Mutating a minibinder against a bacterial cytochrome c

The starting design is a 79-residue helical minibinder that lays its first two helices against a mostly helical face of cytochrome c from Gammaproteobacteria. All structures and outcomes here are computed, and none has been tested in the lab.

Target sequence: MILCKYSTRTVLLLALTALPTWLMAEENNVQETSKESNGTSEELVLRSIMRELDENMREVVGAISREGWGQVAEIAPLIADHPEPPFTEKTRILRFLGADSARFVGHDRQVNEVAMEMGEKARQEDGEAVIEAFSRMQKHCLACHQEFKEGFRAHFYAE

Starting binder: QDVSLEEIAELLRYLRNNAEGLSKEEAINLIVAHLYVGSRDPEIRAAVRELLSRPYASAREFAEAAIRLFRRRFPGLRV

Here is the predicted structure of the unmutated complex.
Amino acid sequence: MILCKYSTRTVLLLALTALPTWLMAEENNVQETSKESNGTSEELVLRSIMRELDENMREVVGAISREGWGQVAEIAPLIADHPEPPFTEKTRILRFLGADSARFVGHDRQVNEVAMEMGEKARQEDGEAVIEAFSRMQKHCLACHQEFKEGFRAHFYAE
Amino acid sequence: QDVSLEEIAELLRYLRNNAEGLSKEEAINLIVAHLYVGSRDPEIRAAVRELLSRPYASAREFAEAAIRLFRRRFPGLRV
């Protein structure tokens, strides 16, 4: 495979000048995690589910950049079939949301459906359709966060 | 994975056990979110549509009707 007009040497040299700001951010995240463990209310299982979804979404971006359609197809079911919170936590959340519960659940169902579609398009090696499905997933994530995240944090985490 | 019979039973038990502390609207919202929006199973969704085809005076009345309906439609249900 002759990929490319991209110069690997040029990319490597630029990468050396981009020393790891990411590594410094990781140290800060460790401190923040410790602080949260010591000083905040009990963590919902939903929070860990959202962190795992974030990791999987990031891995999809990387796979798309590498044209790794097989990898996208392997990740998609992890997103589509992500764990659910336990019944008691789910019920607490839905009681808090009241009349908005259906929209909250609806965003999750849409992410699941679009993730399955993304996996199907990845198996077809249809990169443009994969990107389109990924964008629709992000729109549902954004819509849910814009509607619910601040009130959710205030109620469950006193933030 | 879709809603299981055990999850349906847990929800129905919750509604029954908490009926005095729930408004009718809260009970309906829980059923709709868990079983209508939260399920792809056409039999579960049809059961919810039947349940909501008439009005209820209270969360207690709603919970009792829901239990009778779901027991009838899903014989393996334990509530």
């Amino acid at each position: 495979m002759i990929l490319c007009k991209y110069s690997t040497r040029t990319v490597l040299l630029l990468a050396l000048t981009a020393l790891p700001t990411w590594l410094m951010a990781e140290e800060n995240n460790v401190q923040e995690t410790s602080k949260e463990s010591n000083g905040t209310s009990e963590e919902l299982v939903l929070r860990s589910i959202m962190r795992e979804l974030d990791e999987n979404m990031r891995e999809v971006v990387g796979a798309i950049s590498r044209e790794g359609w097989g990898q996208v197809a392997e990740i998609a079911p992890l997103i589509a079939d992500h764990p659910e919170p336990p019944f008691t936590e789910k019920t607490r959340i839905l009681r808090f949301l009241g009349a908005d519960s259906a929209r909250f659940v609806g965003h999750d169902r849409q992410v699941n459906e679009v993730a399955m579609e993304m996996g199907e398009k990845a198996r077809q090696e249809d990169g443009e359709a994969v990107i389109e499905a990924f964008s629709r997933m992000q729109k549902h994530c954004l819509a849910c966060h814009q509607e619910f995240k601040e009130g959710f944090r205030a109620h469950f985490y006193a933030e | 994975q879709d809603v299981s019979l055990e999850e349906i039973a847990e929800l129905l038990r919750y509604l029954r056990n908490n009926a005095e502390g729930l408004s009718k609207e809260e009970a309906i919202n829980l059923i709709v979110a868990h079983l209508y929006v939260g399920s792809r199973d056409p039999e579960i969704r049809a059961a919810v549509r039947e349940l909501l085809s008439r009005p209820y005076a209270s969360a207690r009345e709603f919970a009792e009707a829901a239990i009778r309906l779901f027991r009838r439609r899903f014989p393996g249900l334990r509530v």

The binder's first helix brings Glu10, Leu11 and Tyr14 against the target's Phe87. Its second helix runs across the target from Lys90 and Leu94 to Val105, and the binder's Glu26 and Arg40 form salt bridges with the target's Arg95 and Glu113. Throughout, residues numbered above 80 are the target's and the rest are the binder's. Each step mutates the template, meaning the best design so far, and is compared with it.

Arg71, in the binder's fourth helix, has no steady contact with the target. Does Arg71Lys reduce affinity? Prediction: No, affinity seems steady. Lysine keeps the positive charge and also stays clear of the target. The template is unchanged.

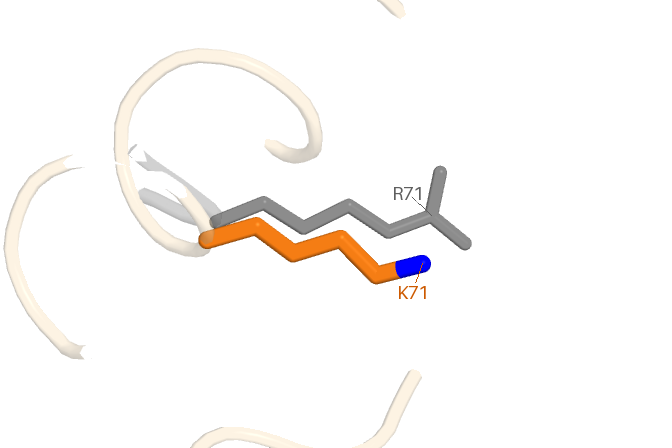
Arg71Lys, with no target residue close enough to draw; close-ups show old side chains in gray, new ones in orange and target residues in blue. These views use one predicted model apiece and draw its polar contacts as dashes; the discussion ignores those that don't recur across predictions.

Ala19 makes no lasting target contact, while in the second helix Asn29 rests on Gly98 and Val37 on Ala102 and Val105. Would skipping Ala19Gly, Asn29Tyr and Val37Leu together mean missing a better binder? Prediction: No, binding declines sharply. The variant has no reliable placement on the target and is dropped. Glycine could loosen the first helix, or either larger side chain could crowd the interface.

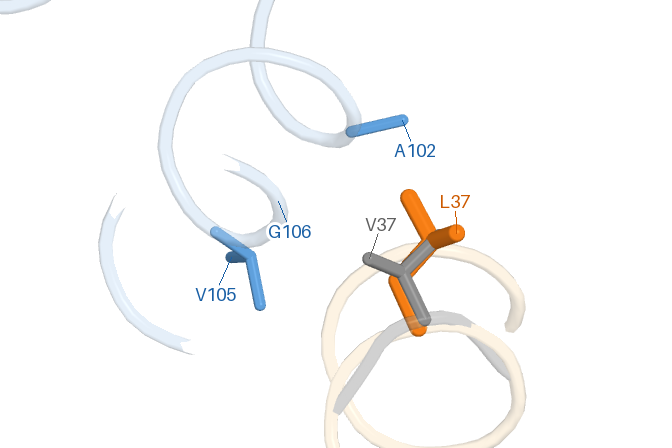
Val37Leu laid onto the template's pose, with the target's Ala102, Val105 and Gly106.

Consider Leu22Trp, Val37Leu and Arg40Glu. The loop residue Leu22 leans on Arg95, Val37 meets Ala102 and Val105, and Arg40 pairs with Glu113 near the like-charged Arg109. Does this set raise, lower or preserve binding? Prediction: It lowers it greatly. No dependable pose emerges, so the template stays. Glutamate would turn the attraction to Glu113 into repulsion. Val37Leu is also suspect, being shared with the previous step, but it is never tested alone.

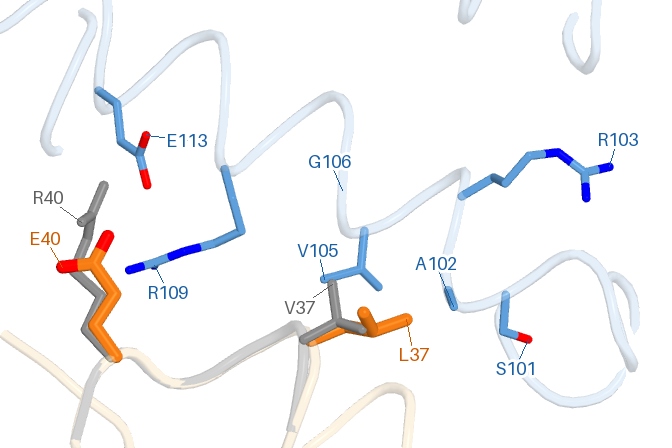
Val37Leu and Arg40Glu laid onto the template's pose, with target residues including Ala102, Val105, Arg109 and Glu113.

Glu10 lies against Phe87, and Ala57 sits in a loop without steady target contact. What happens to binding with Glu10Gln and Ala57Arg? Prediction: It likely goes up, and this becomes the template. Gln10 still touches Phe87 and Arg57 gains no partner, so the contacts don't explain the gain. A neutral amide may suit the aromatic ring better than a carboxylate, but neither mutation can be credited separately.

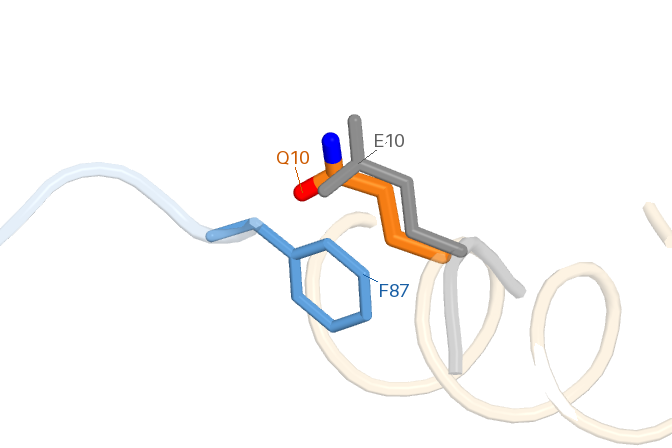
Glu10Gln beside the target's Phe87.

Leu11 touches Phe87. Tyr14 covers Phe87, Thr91 and Arg95 and hydrogen-bonds to that arginine, while Arg40 pairs with Glu113. Do Leu11Val, Tyr14Lys and Arg40Trp together disrupt association? Prediction: Yes, severely. The model cannot place this variant with confidence, and it is set aside. Lysine would replace a ring with a positive charge beside Arg95, though the smaller valine and the loss of Arg40's salt bridge may also contribute.

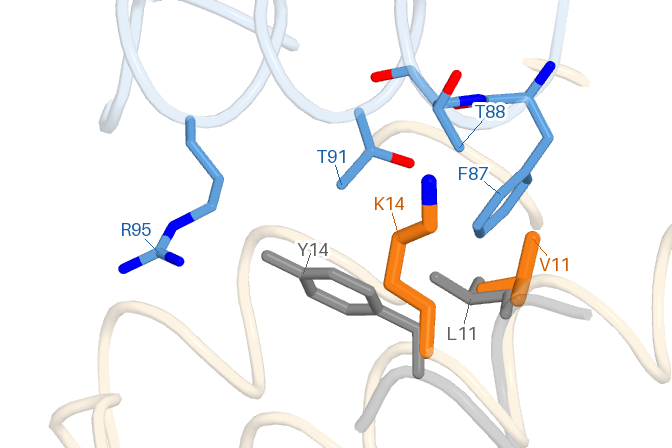
Tyr14Lys and Leu11Val laid onto the template's pose, with the target's Phe87, Thr88, Thr91 and Arg95.

Gly21, at the end of the first helix, only grazes Arg95. Does Gly21Glu reduce affinity? Prediction: No, affinity seems about level. Despite its opposite charge, glutamate also just brushes the arginine and forms no salt bridge. The template keeps glycine.

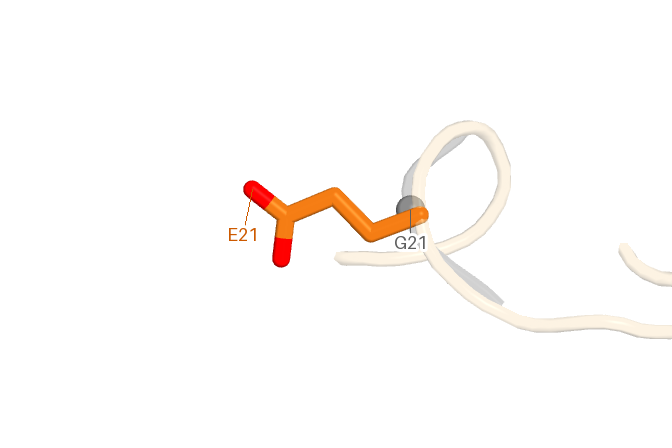
Gly21Glu, with no target residue near enough to draw.

His34, in the second helix, sits against Phe87, Lys90 and Leu94. Would leaving out His34Met mean missing a better binder? Prediction: Yes, it binds better and becomes the template. Methionine touches the same residues, and its flexible, nonpolar chain probably suits a patch formed by a ring, a leucine and the hydrocarbon stem of a lysine. Nearby, Gly21's backbone gains a hydrogen bond to Arg95, while Tyr14 stops resting on Arg95 and Ala33 leaves Leu94.

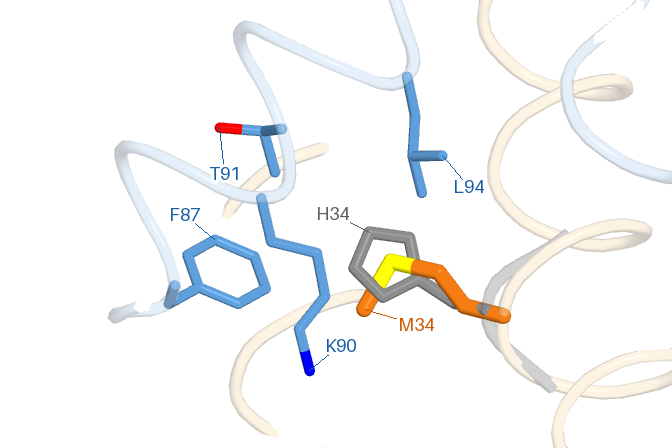
His34Met among the target's Phe87, Lys90, Thr91 and Leu94.

Consider Asn17Asp, at a first-helix position with no steady target contact. Does it raise, lower or preserve binding? Prediction: It preserves it. Aspartate finds no partner either, and Arg40 loses some contact with Glu113 at no evident cost. The mutation is not carried forward.

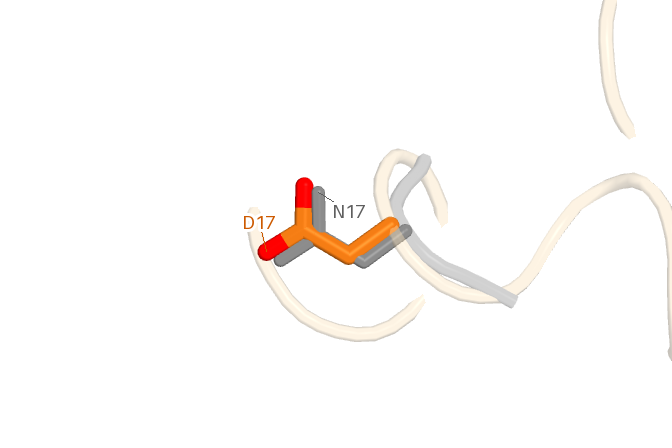
Asn17Asp, with no target residue in drawing range.

Gly38, in the second helix, skims Val105 and Arg109. What happens to binding in the Gly38Ala variant? Prediction: It likely stays put. Alanine makes the same faint contacts, so the added methyl seems to fit without burying much. The template stands.

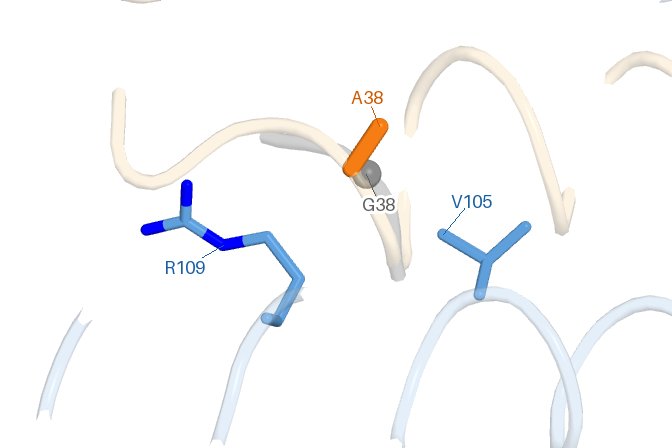
Gly38Ala near the target's Val105 and Arg109.

Gly21 hydrogen-bonds to Arg95 through its backbone, Asn29 rests on Gly98, and Met34 meets Phe87, Lys90 and Leu94. Do Gly21Tyr, Asn29His and Met34Trp together disrupt association? Prediction: No, association is promoted, and all three enter the template. Trp34 extends its position's reach to Thr91. His29 lies along the target's Gly98 and Ala99 loop and hydrogen-bonds to the Ala99 backbone, while Tyr21 merely grazes Arg95.

Elsewhere, Glu7 gains a salt bridge to Lys90 and Tyr14 settles back onto Arg95. Leu11 leaves Phe87, Glu26 loses its bridge to Arg95, and Arg40 no longer rests on Glu113. The broad tryptophan ring and the histidine's hydrogen bond are both plausible sources of the gain, but this step cannot separate them.

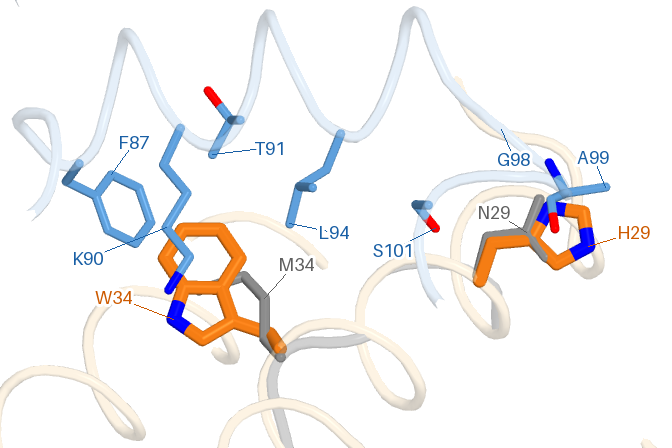
Met34Trp and Asn29His with target residues including Phe87, Lys90, Thr91, Leu94, Gly98 and Ala99.

Gln1, at the binder's tip, has only a glancing contact with Asp81. Does Gln1Asn reduce affinity? Prediction: No, affinity seems unchanged. The shorter amide is just as peripheral, and the template keeps glutamine.

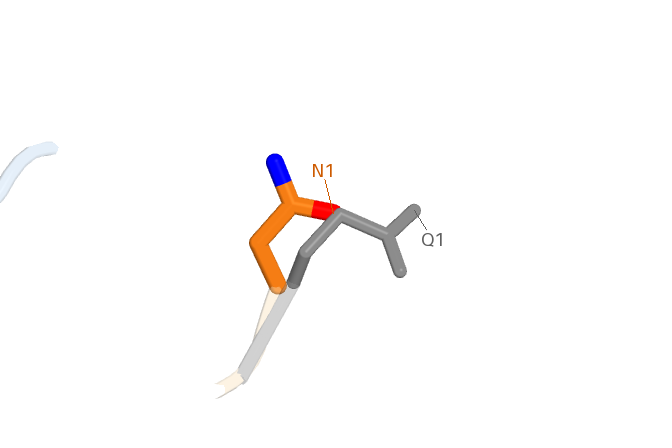
Gln1Asn, with no target residue close enough to show.

Trp34 spans Phe87, Lys90, Thr91 and Leu94. Would passing over Trp34Gln mean missing a better binder? Prediction: No, binding falls steeply, so tryptophan stays. Glutamine holds on to Leu94 alone, and Glu7's bridge to Lys90 breaks, though Glu26 regains its bridge to Arg95. This patch appears to favor a side chain with more nonpolar surface, which also fits methionine's advantage over histidine.

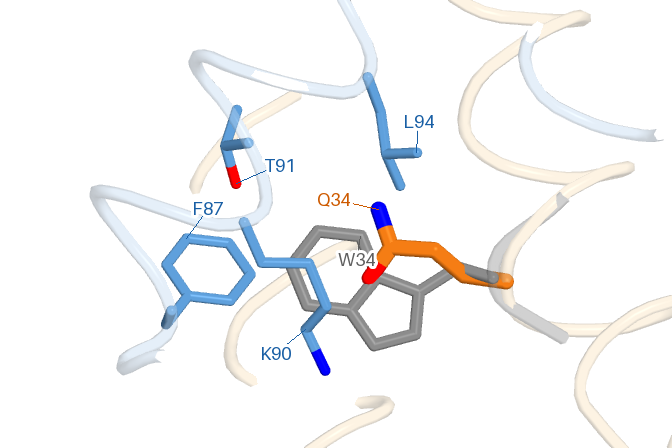
Trp34Gln with the target's Phe87, Lys90, Thr91 and Leu94.

Consider Tyr14Ile, replacing the residue that lies across Phe87, Thr91 and Arg95 and hydrogen-bonds to Arg95. Does it raise, lower or preserve binding? Prediction: It lowers it drastically. The binder's position becomes uncertain, and the mutation is dropped. Being hydrophobic is apparently not enough here, since isoleucine lacks tyrosine's reach, flat ring and hydroxyl.

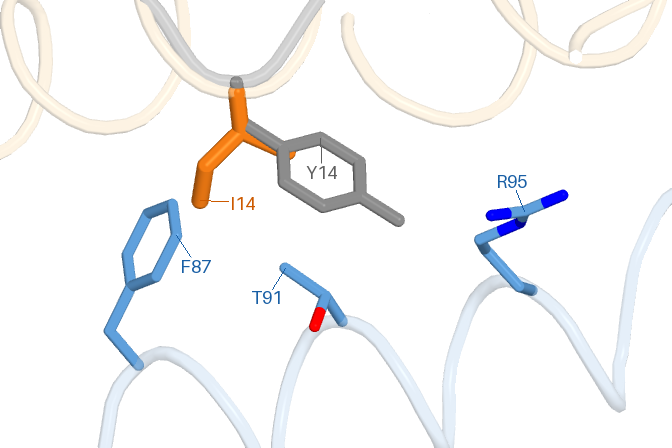
Tyr14Ile laid onto the template's pose, with the target's Phe87, Thr91 and Arg95.

Glu7 pairs with Lys90 close to the like-charged Glu84. In the second helix, Glu26 brushes Arg95 and Val32 brushes Ala102. What happens to binding with Glu7Gly, Glu26Lys and Val32Tyr? Prediction: It likely goes far down. No trustworthy pose is found, and the template stays. The set removes a salt bridge, puts positive charge near Arg95 and adds bulk near Ala102, any of which might be responsible.

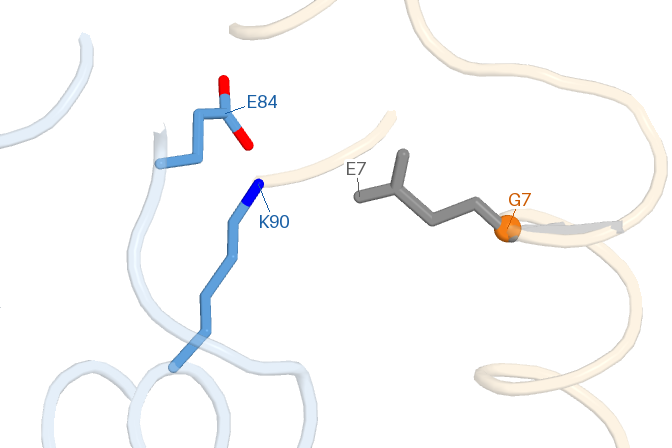
Glu7Gly laid onto the template's pose, with the target's Glu84 and Lys90.

Glu7 bridges to Lys90, and Tyr14 contacts Phe87, Thr91 and Arg95, with a hydrogen bond to the arginine. Do Glu7Asp and Tyr14Phe together disrupt association? Prediction: Yes, strongly, and neither is kept. Asp7 has no steady target contact, presumably because it is too short. Phe14 still touches Phe87 and Arg95 but loses Thr91 and the hydrogen bond. Each conservative swap removes a polar interaction, and their shares of the loss are unknown.

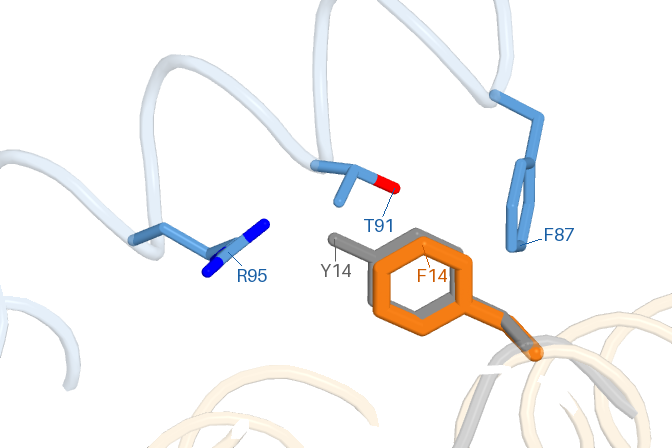
Tyr14Phe with the target's Phe87, Thr91 and Arg95.

Tyr14 and Trp34 both contact Phe87 and Thr91, with Tyr14 also reaching Arg95 and Trp34 reaching Lys90 and Leu94. Do Tyr14Ser and Trp34Asp together reduce affinity? Prediction: Yes, affinity seems to drop a long way. The variant has no convincing docked position and is discarded. Two small polar side chains probably leave uncovered the surface that the rings buried.

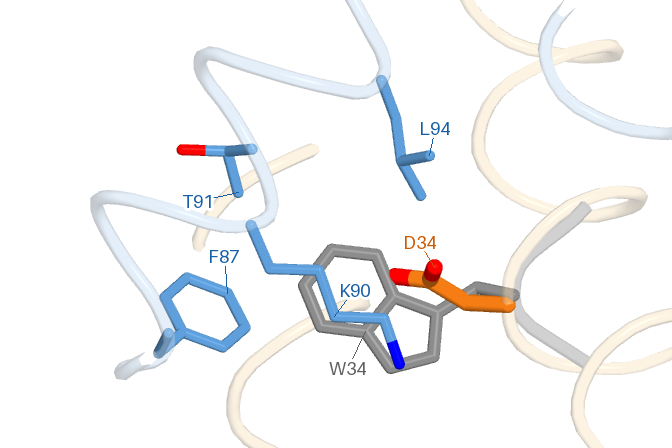
Trp34Asp laid onto the template's pose, with the target's Phe87, Lys90, Thr91 and Leu94.

Tyr21 is in slight contact with Arg95. Would omitting Tyr21Gln mean missing a better binder? Prediction: No, it binds about the same, and the template stays. Glutamine touches Arg95 just as lightly, suggesting that the ring contributed little to the gain when it arrived with His29 and Trp34.

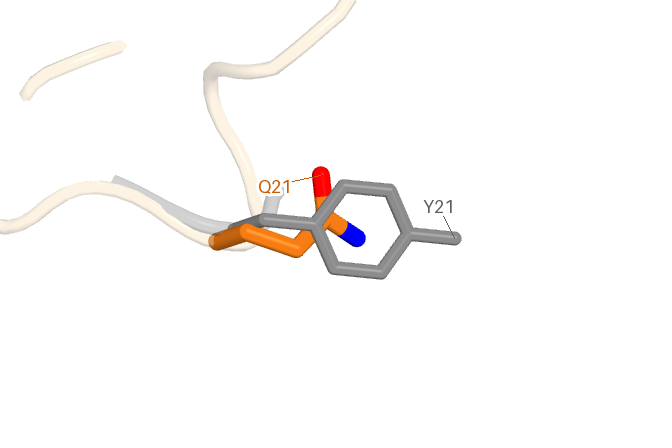
Tyr21Gln, with no target residue near enough to appear.

Consider Tyr21Ile, at the same position on the fringe of Arg95. Does it raise, lower or preserve binding? Prediction: It preserves it, and tyrosine remains. Isoleucine also makes only a faint contact. Charged, polar and nonpolar side chains have all been tolerated here, probably because little of them meets the target.

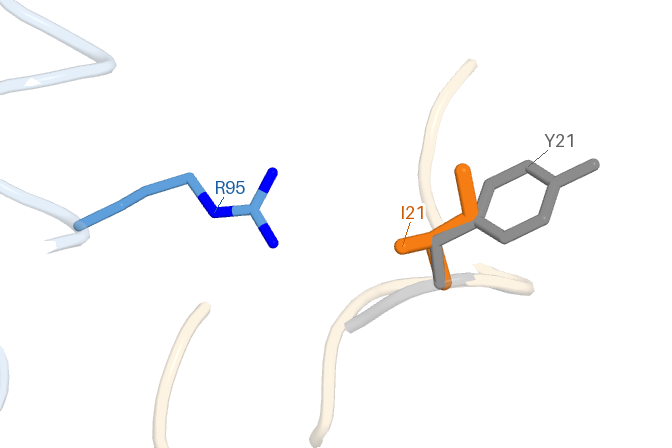
Tyr21Ile near the target's Arg95.

Leu30, in the second helix, nestles against Leu94 and Arg95. What happens to binding in the Leu30Tyr variant? Prediction: It likely goes down heavily. The model finds no settled pose, and leucine stays. A long, rigid ring with a polar tip probably does not fit the space leucine fills.

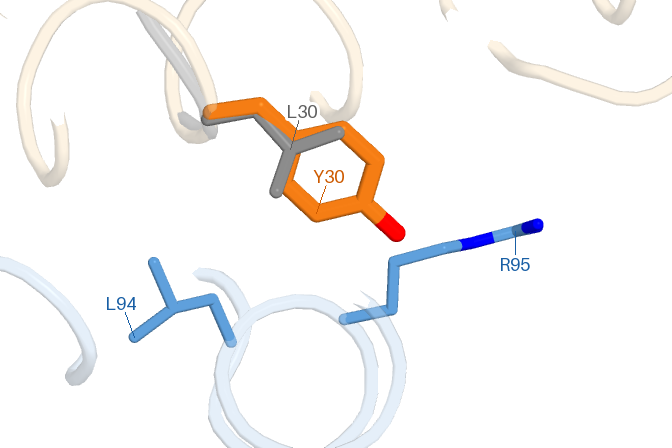
Leu30Tyr laid onto the template's pose, with the target's Leu94 and Arg95.

The best design overall carries Glu10Gln, Gly21Tyr, Asn29His, His34Trp (by way of methionine) and Ala57Arg. It is predicted to bind far better than the starting design, with a confidently modelled interface.

Final binder: QDVSLEEIAQLLRYLRNNAEYLSKEEAIHLIVAWLYVGSRDPEIRAAVRELLSRPYRSAREFAEAAIRLFRRRFPGLRV

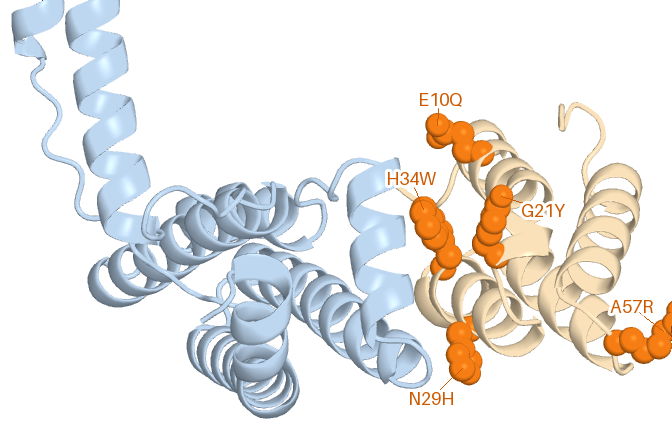
The final complex, with the target in pale blue, the binder in pale orange and side chains that differ from the start as orange spheres.

Against this target, the predictions favor covering the patch from Phe87 to Arg95 with well-fitted, largely nonpolar side chains. On the binder, that means a large hydrophobic residue such as tryptophan at 34, tyrosine at 14 to offer both a ring and a hydrogen bond to Arg95, and leucine at 30 against Leu94. The support is less direct for glutamate at 7 reaching Lys90, glutamine at 10 beside Phe87, histidine at 29 bonding to the Ala99 backbone and valine at 37 against Ala102 and Val105, since these positions only changed alongside others.

Positions 1, 17, 21, 38 and 71 appear tolerant of the swaps tried. The predictions argue against smaller polar residues at 34, giving up the tyrosine at 14 and aromatic bulk at 30, and they suggest caution about shortening Glu7 or enlarging Val37.